Designing a minibinder against a PqqD family protein

The target is a PqqD family protein from Nocardioides.

Target sequence: MRCSDGGVTVSLIERASDVAWVDDQTRVVVLRLGHLADLPLVLEGSAAAIWRLLEVGTSQLTLVRIIADMFNLSSSEVEGDVNRFLDSAEQAGVISRMQSE

Starting binder: QSAREKALEALRKGNASRPLLEEEEPSDKDLDNYAKLFEKAVLKKGDITKKSVKKQAAAYLEQLEAQGMSKKAIKKLEKKIKKVIKKLQ

Predicted structure:
Amino acid sequence: MRCSDGGVTVSLIERASDVAWVDDQTRVVVLRLGHLADLPLVLEGSAAAIWRLLEVGTSQLTLVRIIADMFNLSSSEVEGDVNRFLDSAEQAGVISRMQSE
Amino acid sequence: QSAREKALEALRKGNASRPLLEEEEPSDKDLDNYAKLFEKAVLKKGDITKKSVKKQAAAYLEQLEAQGMSKKAIKKLEKKIKKVIKKLQ
Repeated sequence: MRCSDGGVTVSLIERASDVAWVDDQTRVVVLRLGHLADLPLVLEGSAAAIWRLLEVGTSQLTLVRIIADMFNLSSSEVEGDVNRFLDSAEQAGVISRMQSE
Repeated sequence: QSAREKALEALRKGNASRPLLEEEEPSDKDLDNYAKLFEKAVLKKGDITKKSVKKQAAAYLEQLEAQGMSKKAIKKLEKKIKKVIKKLQ
């Protein structure tokens, strides 16, 4: 198993270890555990789909490819929207990024 | 509207998290989810003593009300949380 190609560091994205969530088939509601006073976040559509994909640590590139396939779009057409969600989720503290290696 | 434009619209419609109580009164299903969230959060922290769980419940309800949850919804959620506290005992 090779860890890097061409010297590019791969970041893995995962659900934060301190969150709880409920998935009721139509949407996901997420809450940070150390922050019970924070308002829960509601994830729908593609945001919920991305959340479900994060059951295991997953690279941004893999997420983009899967979401593109789900929506029958190219990776370049969805990359900005996927990144926007990941940035928002990271700022809300419900996902974390880990460097592989 | 082309198939591509429809797909982009669908992608973006769900692409962001939103505040829980932005515009509408939460449904009973929403309140069930918030009670279930509370249960999961308390279980993950591991302090399920009755006194501690009651303090956490009060803080949770107070913050949700401060963030805009109506008093009616808070009362409904409080009833559901009381069942959670009893369950955890």

Every structure and every effect on binding described here is computed, and none is measured.

Our first candidate gives the binder alanine in place of both Leu11 and Leu20, aspartate in place of Asn33 and arginine in place of Lys45. It is expected to enhance affinity greatly, and becomes the incumbent. In helix 1, Ala11 still touches target Phe71 but gives up Val78 and Asp81, while Ala20 loses target Val42. In helix 2, Asp33 forms a salt bridge with target Arg27, despite lying near the target's negative Asp24, and Arg45 only grazes the surface. Binder Ser17 also gains a backbone hydrogen bond with target Val42. Smaller side chains may let the strands pair more closely, though no mutation can take sole credit.

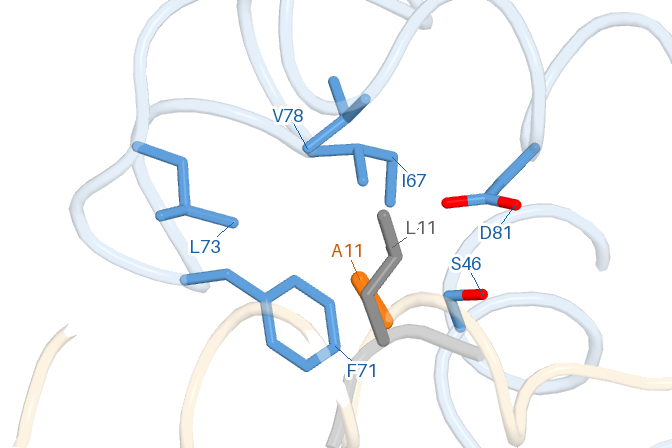
Alanine in place of Leu11 near target Ser46, Phe71, Val78 and Asp81, with the old side chain gray, the new one orange and target residues blue. Here and below, any dashes link polar atoms that lie close in one sampled model; the discussion ignores those that don't recur across predictions.

Next come phenylalanine in place of Ala10, asparagine in place of Asp30, arginine in place of Phe38 and tyrosine in place of Lys44. This scores far below the incumbent, with no reliable pose. Ala10 lay against target Phe71 and Asp30 paired with target Arg27, so crowding or lost charge could contribute.

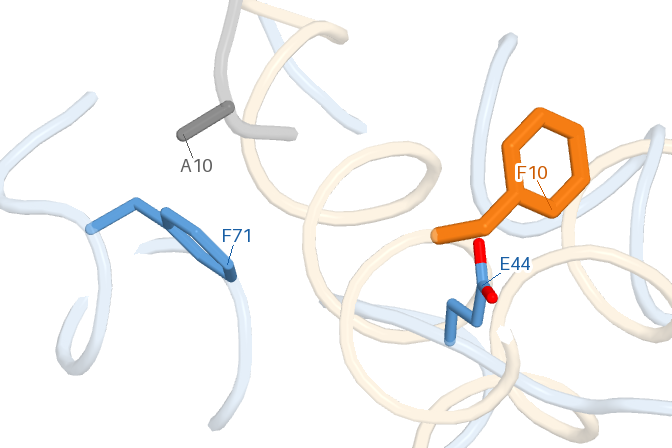
Phenylalanine in place of Ala10, overlaid on the incumbent's pose, near target Glu44 and Phe71.

Tyrosine in place of Arg4 and isoleucine in place of Lys29 are computed to be unfavorable. The pose shifts, and their salt bridges to target Glu77 and Asp24, respectively, disappear. Uncharged side chains cannot replace those pairings.

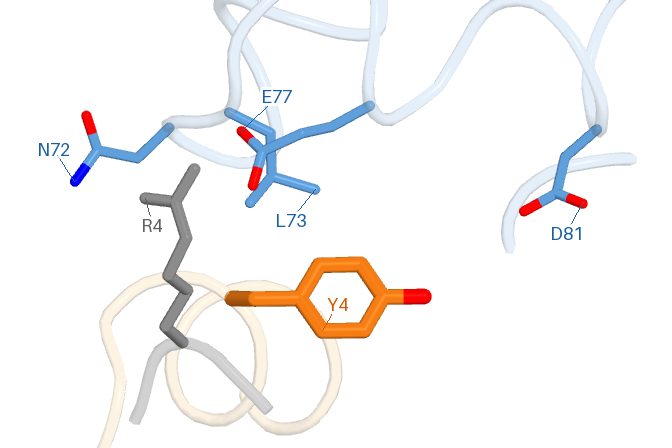
Tyrosine in place of Arg4, near target Leu73 and Glu77.

Now take tryptophan in place of both Gly14 and Asn15, with leucine in place of both Ala41 and Gln67. Predicted affinity falls sharply, and the model cannot place the binder confidently. Asn15 paired its backbone with target Glu44, and two large rings there may obstruct the strand.

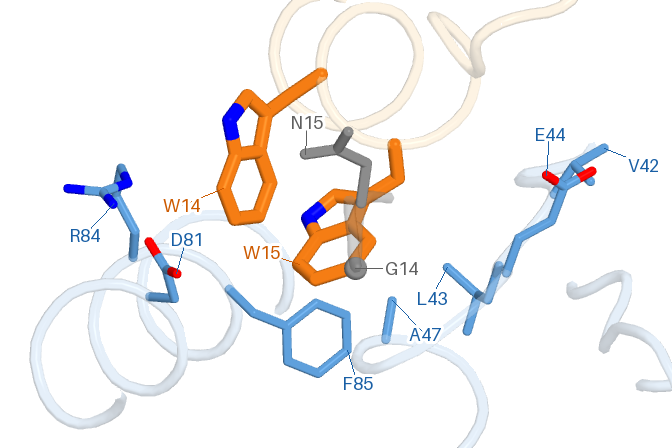
Tryptophans in place of Gly14 and Asn15, near target Val42, Glu44 and Phe85.

Arginine in place of Lys44, alone, scores below the incumbent. Lysine hydrogen-bonded to the backbone of target Ser17 and Val19 and touched Leu33. Arginine keeps the charge but, of those interactions, only the Val19 bond, so its broader tip may fit less well.

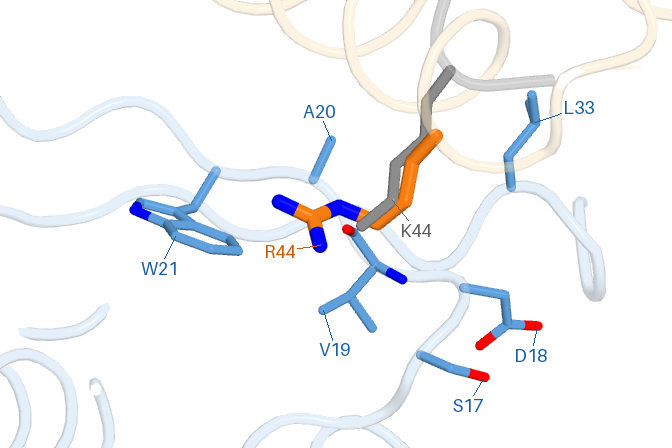
Arginine in place of Lys44, near target Ser17, Val19 and Leu33.

Another candidate has serine in place of Leu8, valine in place of Ser17, phenylalanine in place of Leu37 and methionine in place of Ala41. It is computed to be strongly unfavorable, and its pose is uncertain. Leu37, in helix 2, nestled among target Ala20, Trp21, Val22, Val29, Leu31 and Pro40. Enlarging it and nearby Ala41 may overfill that hydrophobic patch.

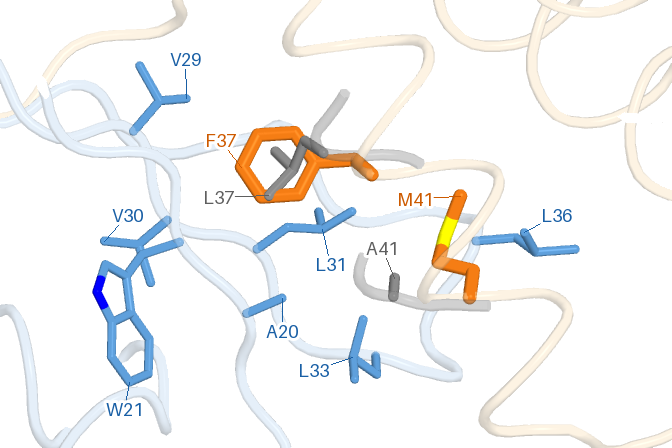
Phenylalanine in place of Leu37 and methionine in place of Ala41, near target Trp21, Val29 and Leu31.

We turn to asparagine in place of Arg4, tyrosine in place of Arg18, isoleucine in place of Pro19 and leucine in place of Phe38. These are expected to reduce affinity. Ile19 adds a backbone bond to target Pro40, but Tyr18 loses the hydrogen bond to target Leu39, and much of helix 1 lets go of target Phe71, Leu73 and Glu77. The losses seem to dominate.

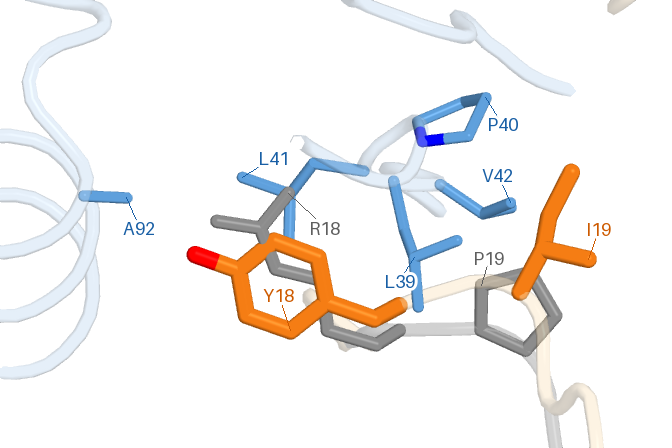
Tyrosine in place of Arg18 and isoleucine in place of Pro19, near target Leu39, Pro40 and Val42.

Serine in place of Pro19 scores far below the incumbent. Proline rested on target Val42 from the loop after the binder's strand, whereas serine makes no lasting contact. This spot probably wants a nonpolar side chain.

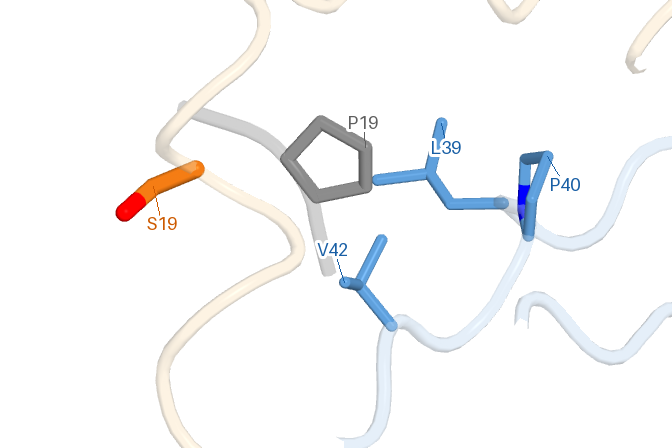
Serine in place of Pro19, near target Pro40 and Val42.

With valine in place of Arg45, predicted affinity drops. Both residues merely brush target Leu33, so direct contacts explain little, although binder Leu37 also loses target Ala20.

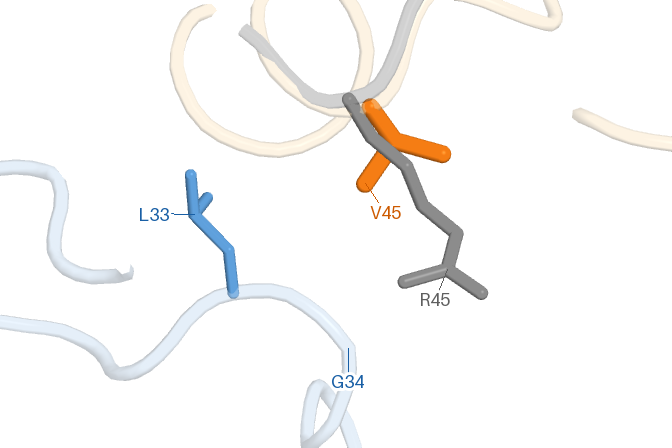
Valine in place of Arg45, near target Leu33 and Gly34.

Leucine in place of Lys44 scores level with the incumbent, which stays. Lysine's hydrogen bonds give way to packing against target Asp18 and Val19, and contact with Leu33 remains. Apparently packing can stand in for those bonds.

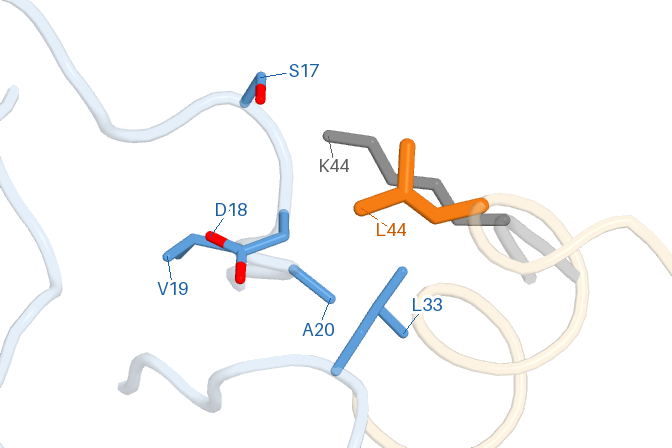
Leucine in place of Lys44, near target Asp18, Val19 and Leu33.

Consider methionine in place of Ala7, tyrosine in place of Ala10, isoleucine in place of Pro19 and tryptophan in place of Gln63. The combination is computed to be unfavorable. Yet each touches more of the target, with Trp63 spreading from Leu36 to Leu39. Binder Ala11 loses target Phe71 and binder Leu37 loses target Ala20, so the bulk may unsettle the existing fit.

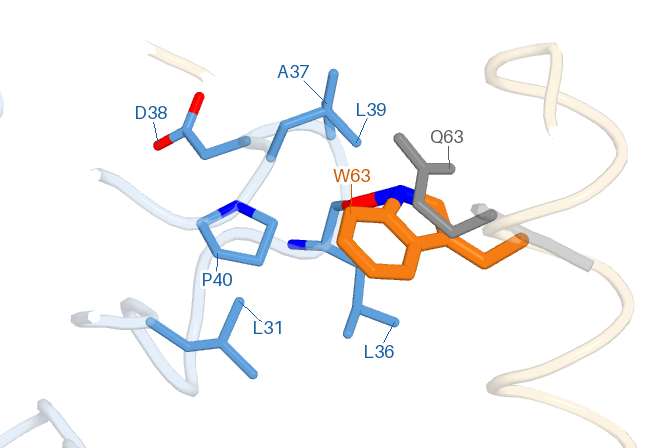
Tryptophan in place of Gln63, with the old binder overlaid on the new pose, near target Leu36, Ala37 and Leu39.

Glutamine in place of Leu21, leucine in place of Ala41, isoleucine in place of Leu64 and phenylalanine in place of Gln67 are expected to reduce affinity severely. No dependable pose emerges. Three of the original residues met target Leu39, and Ala41 lay near target Leu31, but we cannot isolate the cause.

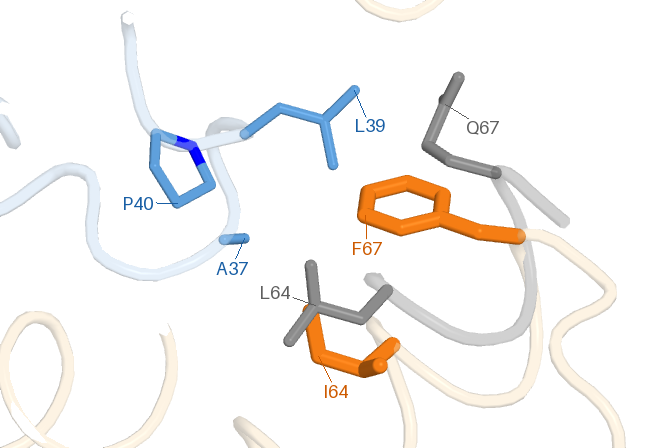
Phenylalanine in place of Gln67 and isoleucine in place of Leu64, overlaid on the incumbent's pose, near target Leu39 and Pro40.

Asparagine in place of Tyr60, in helix 3, scores below the incumbent. The ring covered target Leu31, which the short, polar asparagine no longer reaches. Binder Ser17 also loses its backbone bond to target Val42, suggesting that the ring helps seat the whole binder.

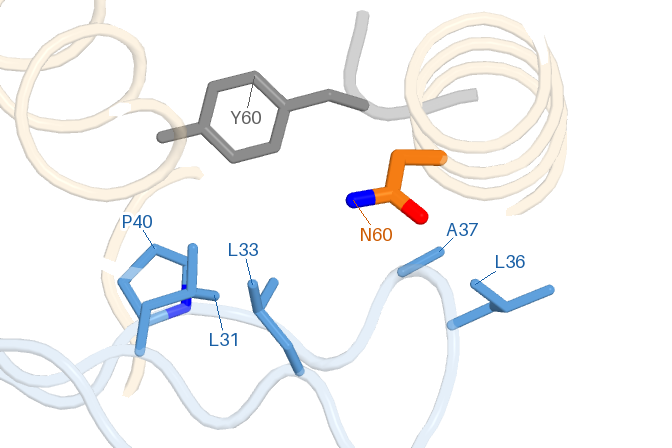
Asparagine in place of Tyr60, near target Leu31, Leu36 and Ala37.

Tyrosine in place of Leu37 is computed to be highly unfavorable and leaves no trustworthy pose. A rigid ring with a polar hydroxyl probably cannot fit where leucine met the target's hydrophobic strands.

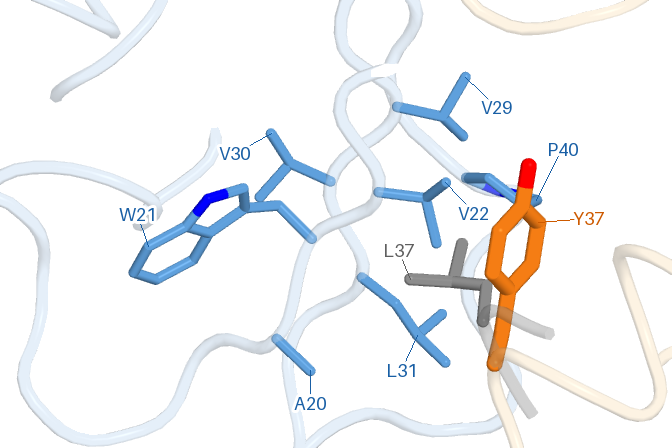
Tyrosine in place of Leu37, near target Trp21, Val22, Val29 and Leu31.

Phenylalanine in place of Arg45 is expected to reduce affinity. The ring packs against target Asp18, Val19 and Leu33, where arginine hardly made contact. Binder Lys29 loses a hydrogen bond to target Thr26, but the contacts offer no clear explanation.

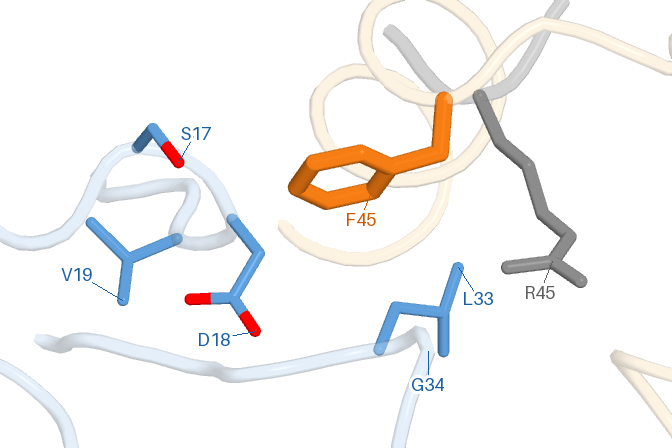
Phenylalanine in place of Arg45, near target Asp18, Val19 and Leu33.

Then we have methionine in place of both Ser17 and Leu37, asparagine in place of Lys29 and tyrosine in place of Ala41. This scores far below the incumbent, without a settled pose. It removes the charge that paired with target Asp24, and tyrosine may crowd target Leu31 and Leu33.

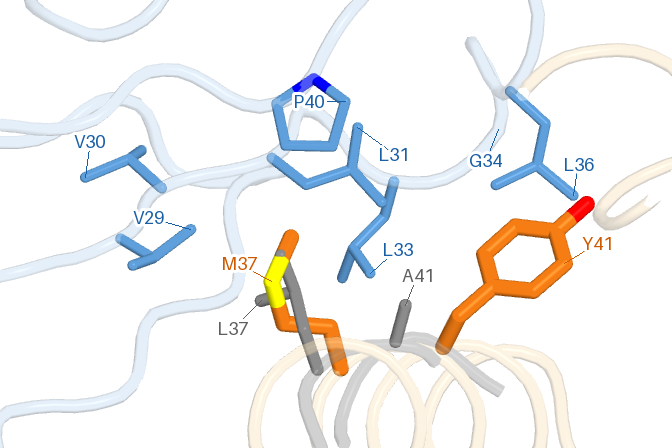
Methionine in place of Leu37 and tyrosine in place of Ala41, near target Val29, Leu31 and Leu33.

Arginine in place of Gln63 is expected to enhance affinity, and is carried forward. Glutamine simply touched target Ala37, while arginine also hydrogen-bonds to its backbone and reaches target Leu39. Binder Leu64 settles onto target Pro40. A long chain with a hydrogen-donating tip seems to suit this loop.

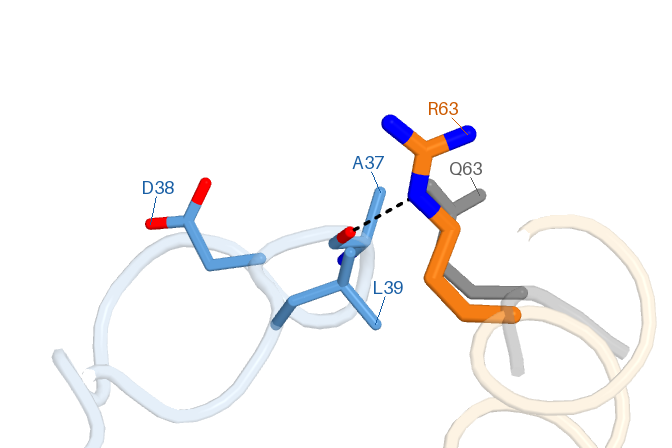
Arginine in place of Gln63, near target Ala37, Asp38 and Leu39.

On that background, we try phenylalanine in place of Tyr34, arginine in place of both Lys36 and Lys44, and isoleucine in place of Lys40. The result scores far below the incumbent. Phe34 and Arg44 preserve their contacts and Arg36 packs against target Val22, but Ile40 cannot make lysine's hydrogen bond to the backbone of target Trp21. That loss may contribute, and Arg44 was already computed to be unfavorable alone.

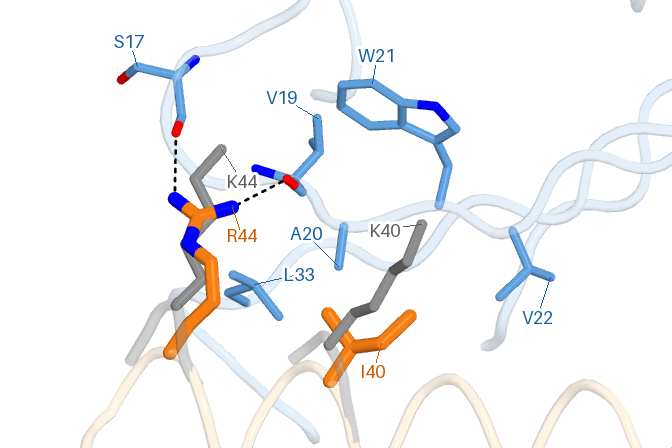
Arginine in place of Lys44 and isoleucine in place of Lys40, near target Ser17, Val19 and Trp21.

Valine in place of Leu37 and methionine in place of Arg45 are computed to be favorable, and both are kept. Valine retains all of leucine's target partners except Pro40. Methionine stays on target Leu33, though without the backbone bond arginine had acquired there. Binder Asp33, Phe38 and Lys40 gain packing, so helix 2 may sit closer, but the two mutations cannot be separated.

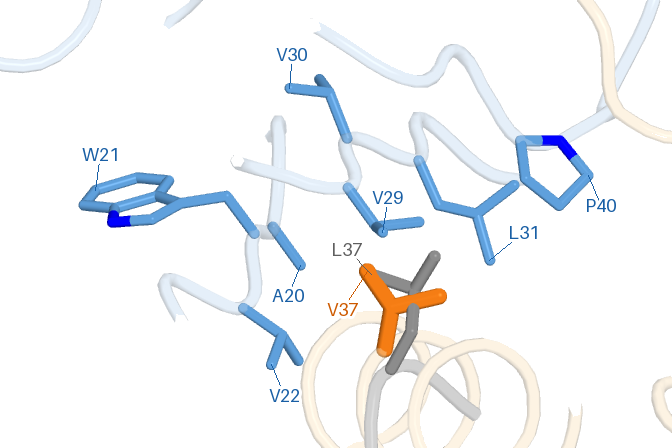
Valine in place of Leu37, near target Ala20, Trp21, Val22, Val29 and Leu31.

This is the best design overall. It scores far above the start and has a confidently predicted interface, carrying Ala11, Ala20, Asp33, Val37, Met45 and Arg63.

Final binder: QSAREKALEAARKGNASRPALEEEEPSDKDLDDYAKVFEKAVLKMGDITKKSVKKQAAAYLERLEAQGMSKKAIKKLEKKIKKVIKKLQ

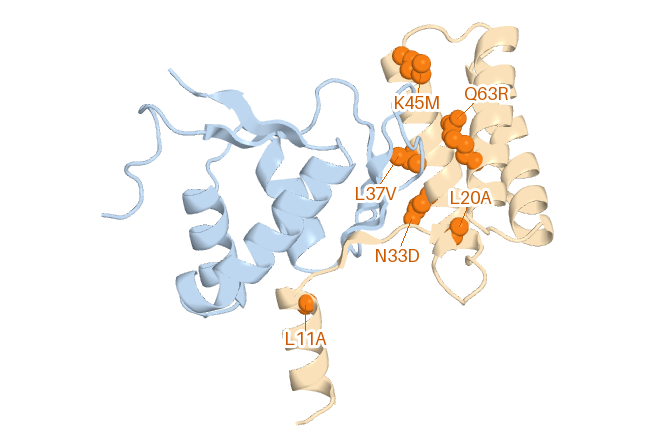
The final complex, with the target pale blue, the binder pale orange and side chains that differ from the start as orange spheres.

So what does this target want? The predictions favor a binder strand, from Asn15 to Ser17, that pairs with the backbone of target Glu44 and Val42, with a small residue at binder position 11 and proline at 19. They favor a compact aliphatic side chain at binder position 37 on the hydrophobic patch around target Val29 and Leu31, with alanine at 41, an aromatic ring at 60 and a flexible chain at 45.

Around that core, the favored design sets Lys29 against target Asp24, Asp30 and Asp33 against target Arg27, and Lys40 against the backbone of target Trp21. Its Arg63 ends up in a salt bridge with target Asp38, and binder position 44 accepts lysine or leucine.

The predictions argue against tyrosine at binder position 37, serine at 19, asparagine at 60, arginine at 44, and valine or phenylalanine at 45. Bulk at 10, 14, 15 or 41 and loss of the salt bridges also look risky, though these appear only alongside other mutations.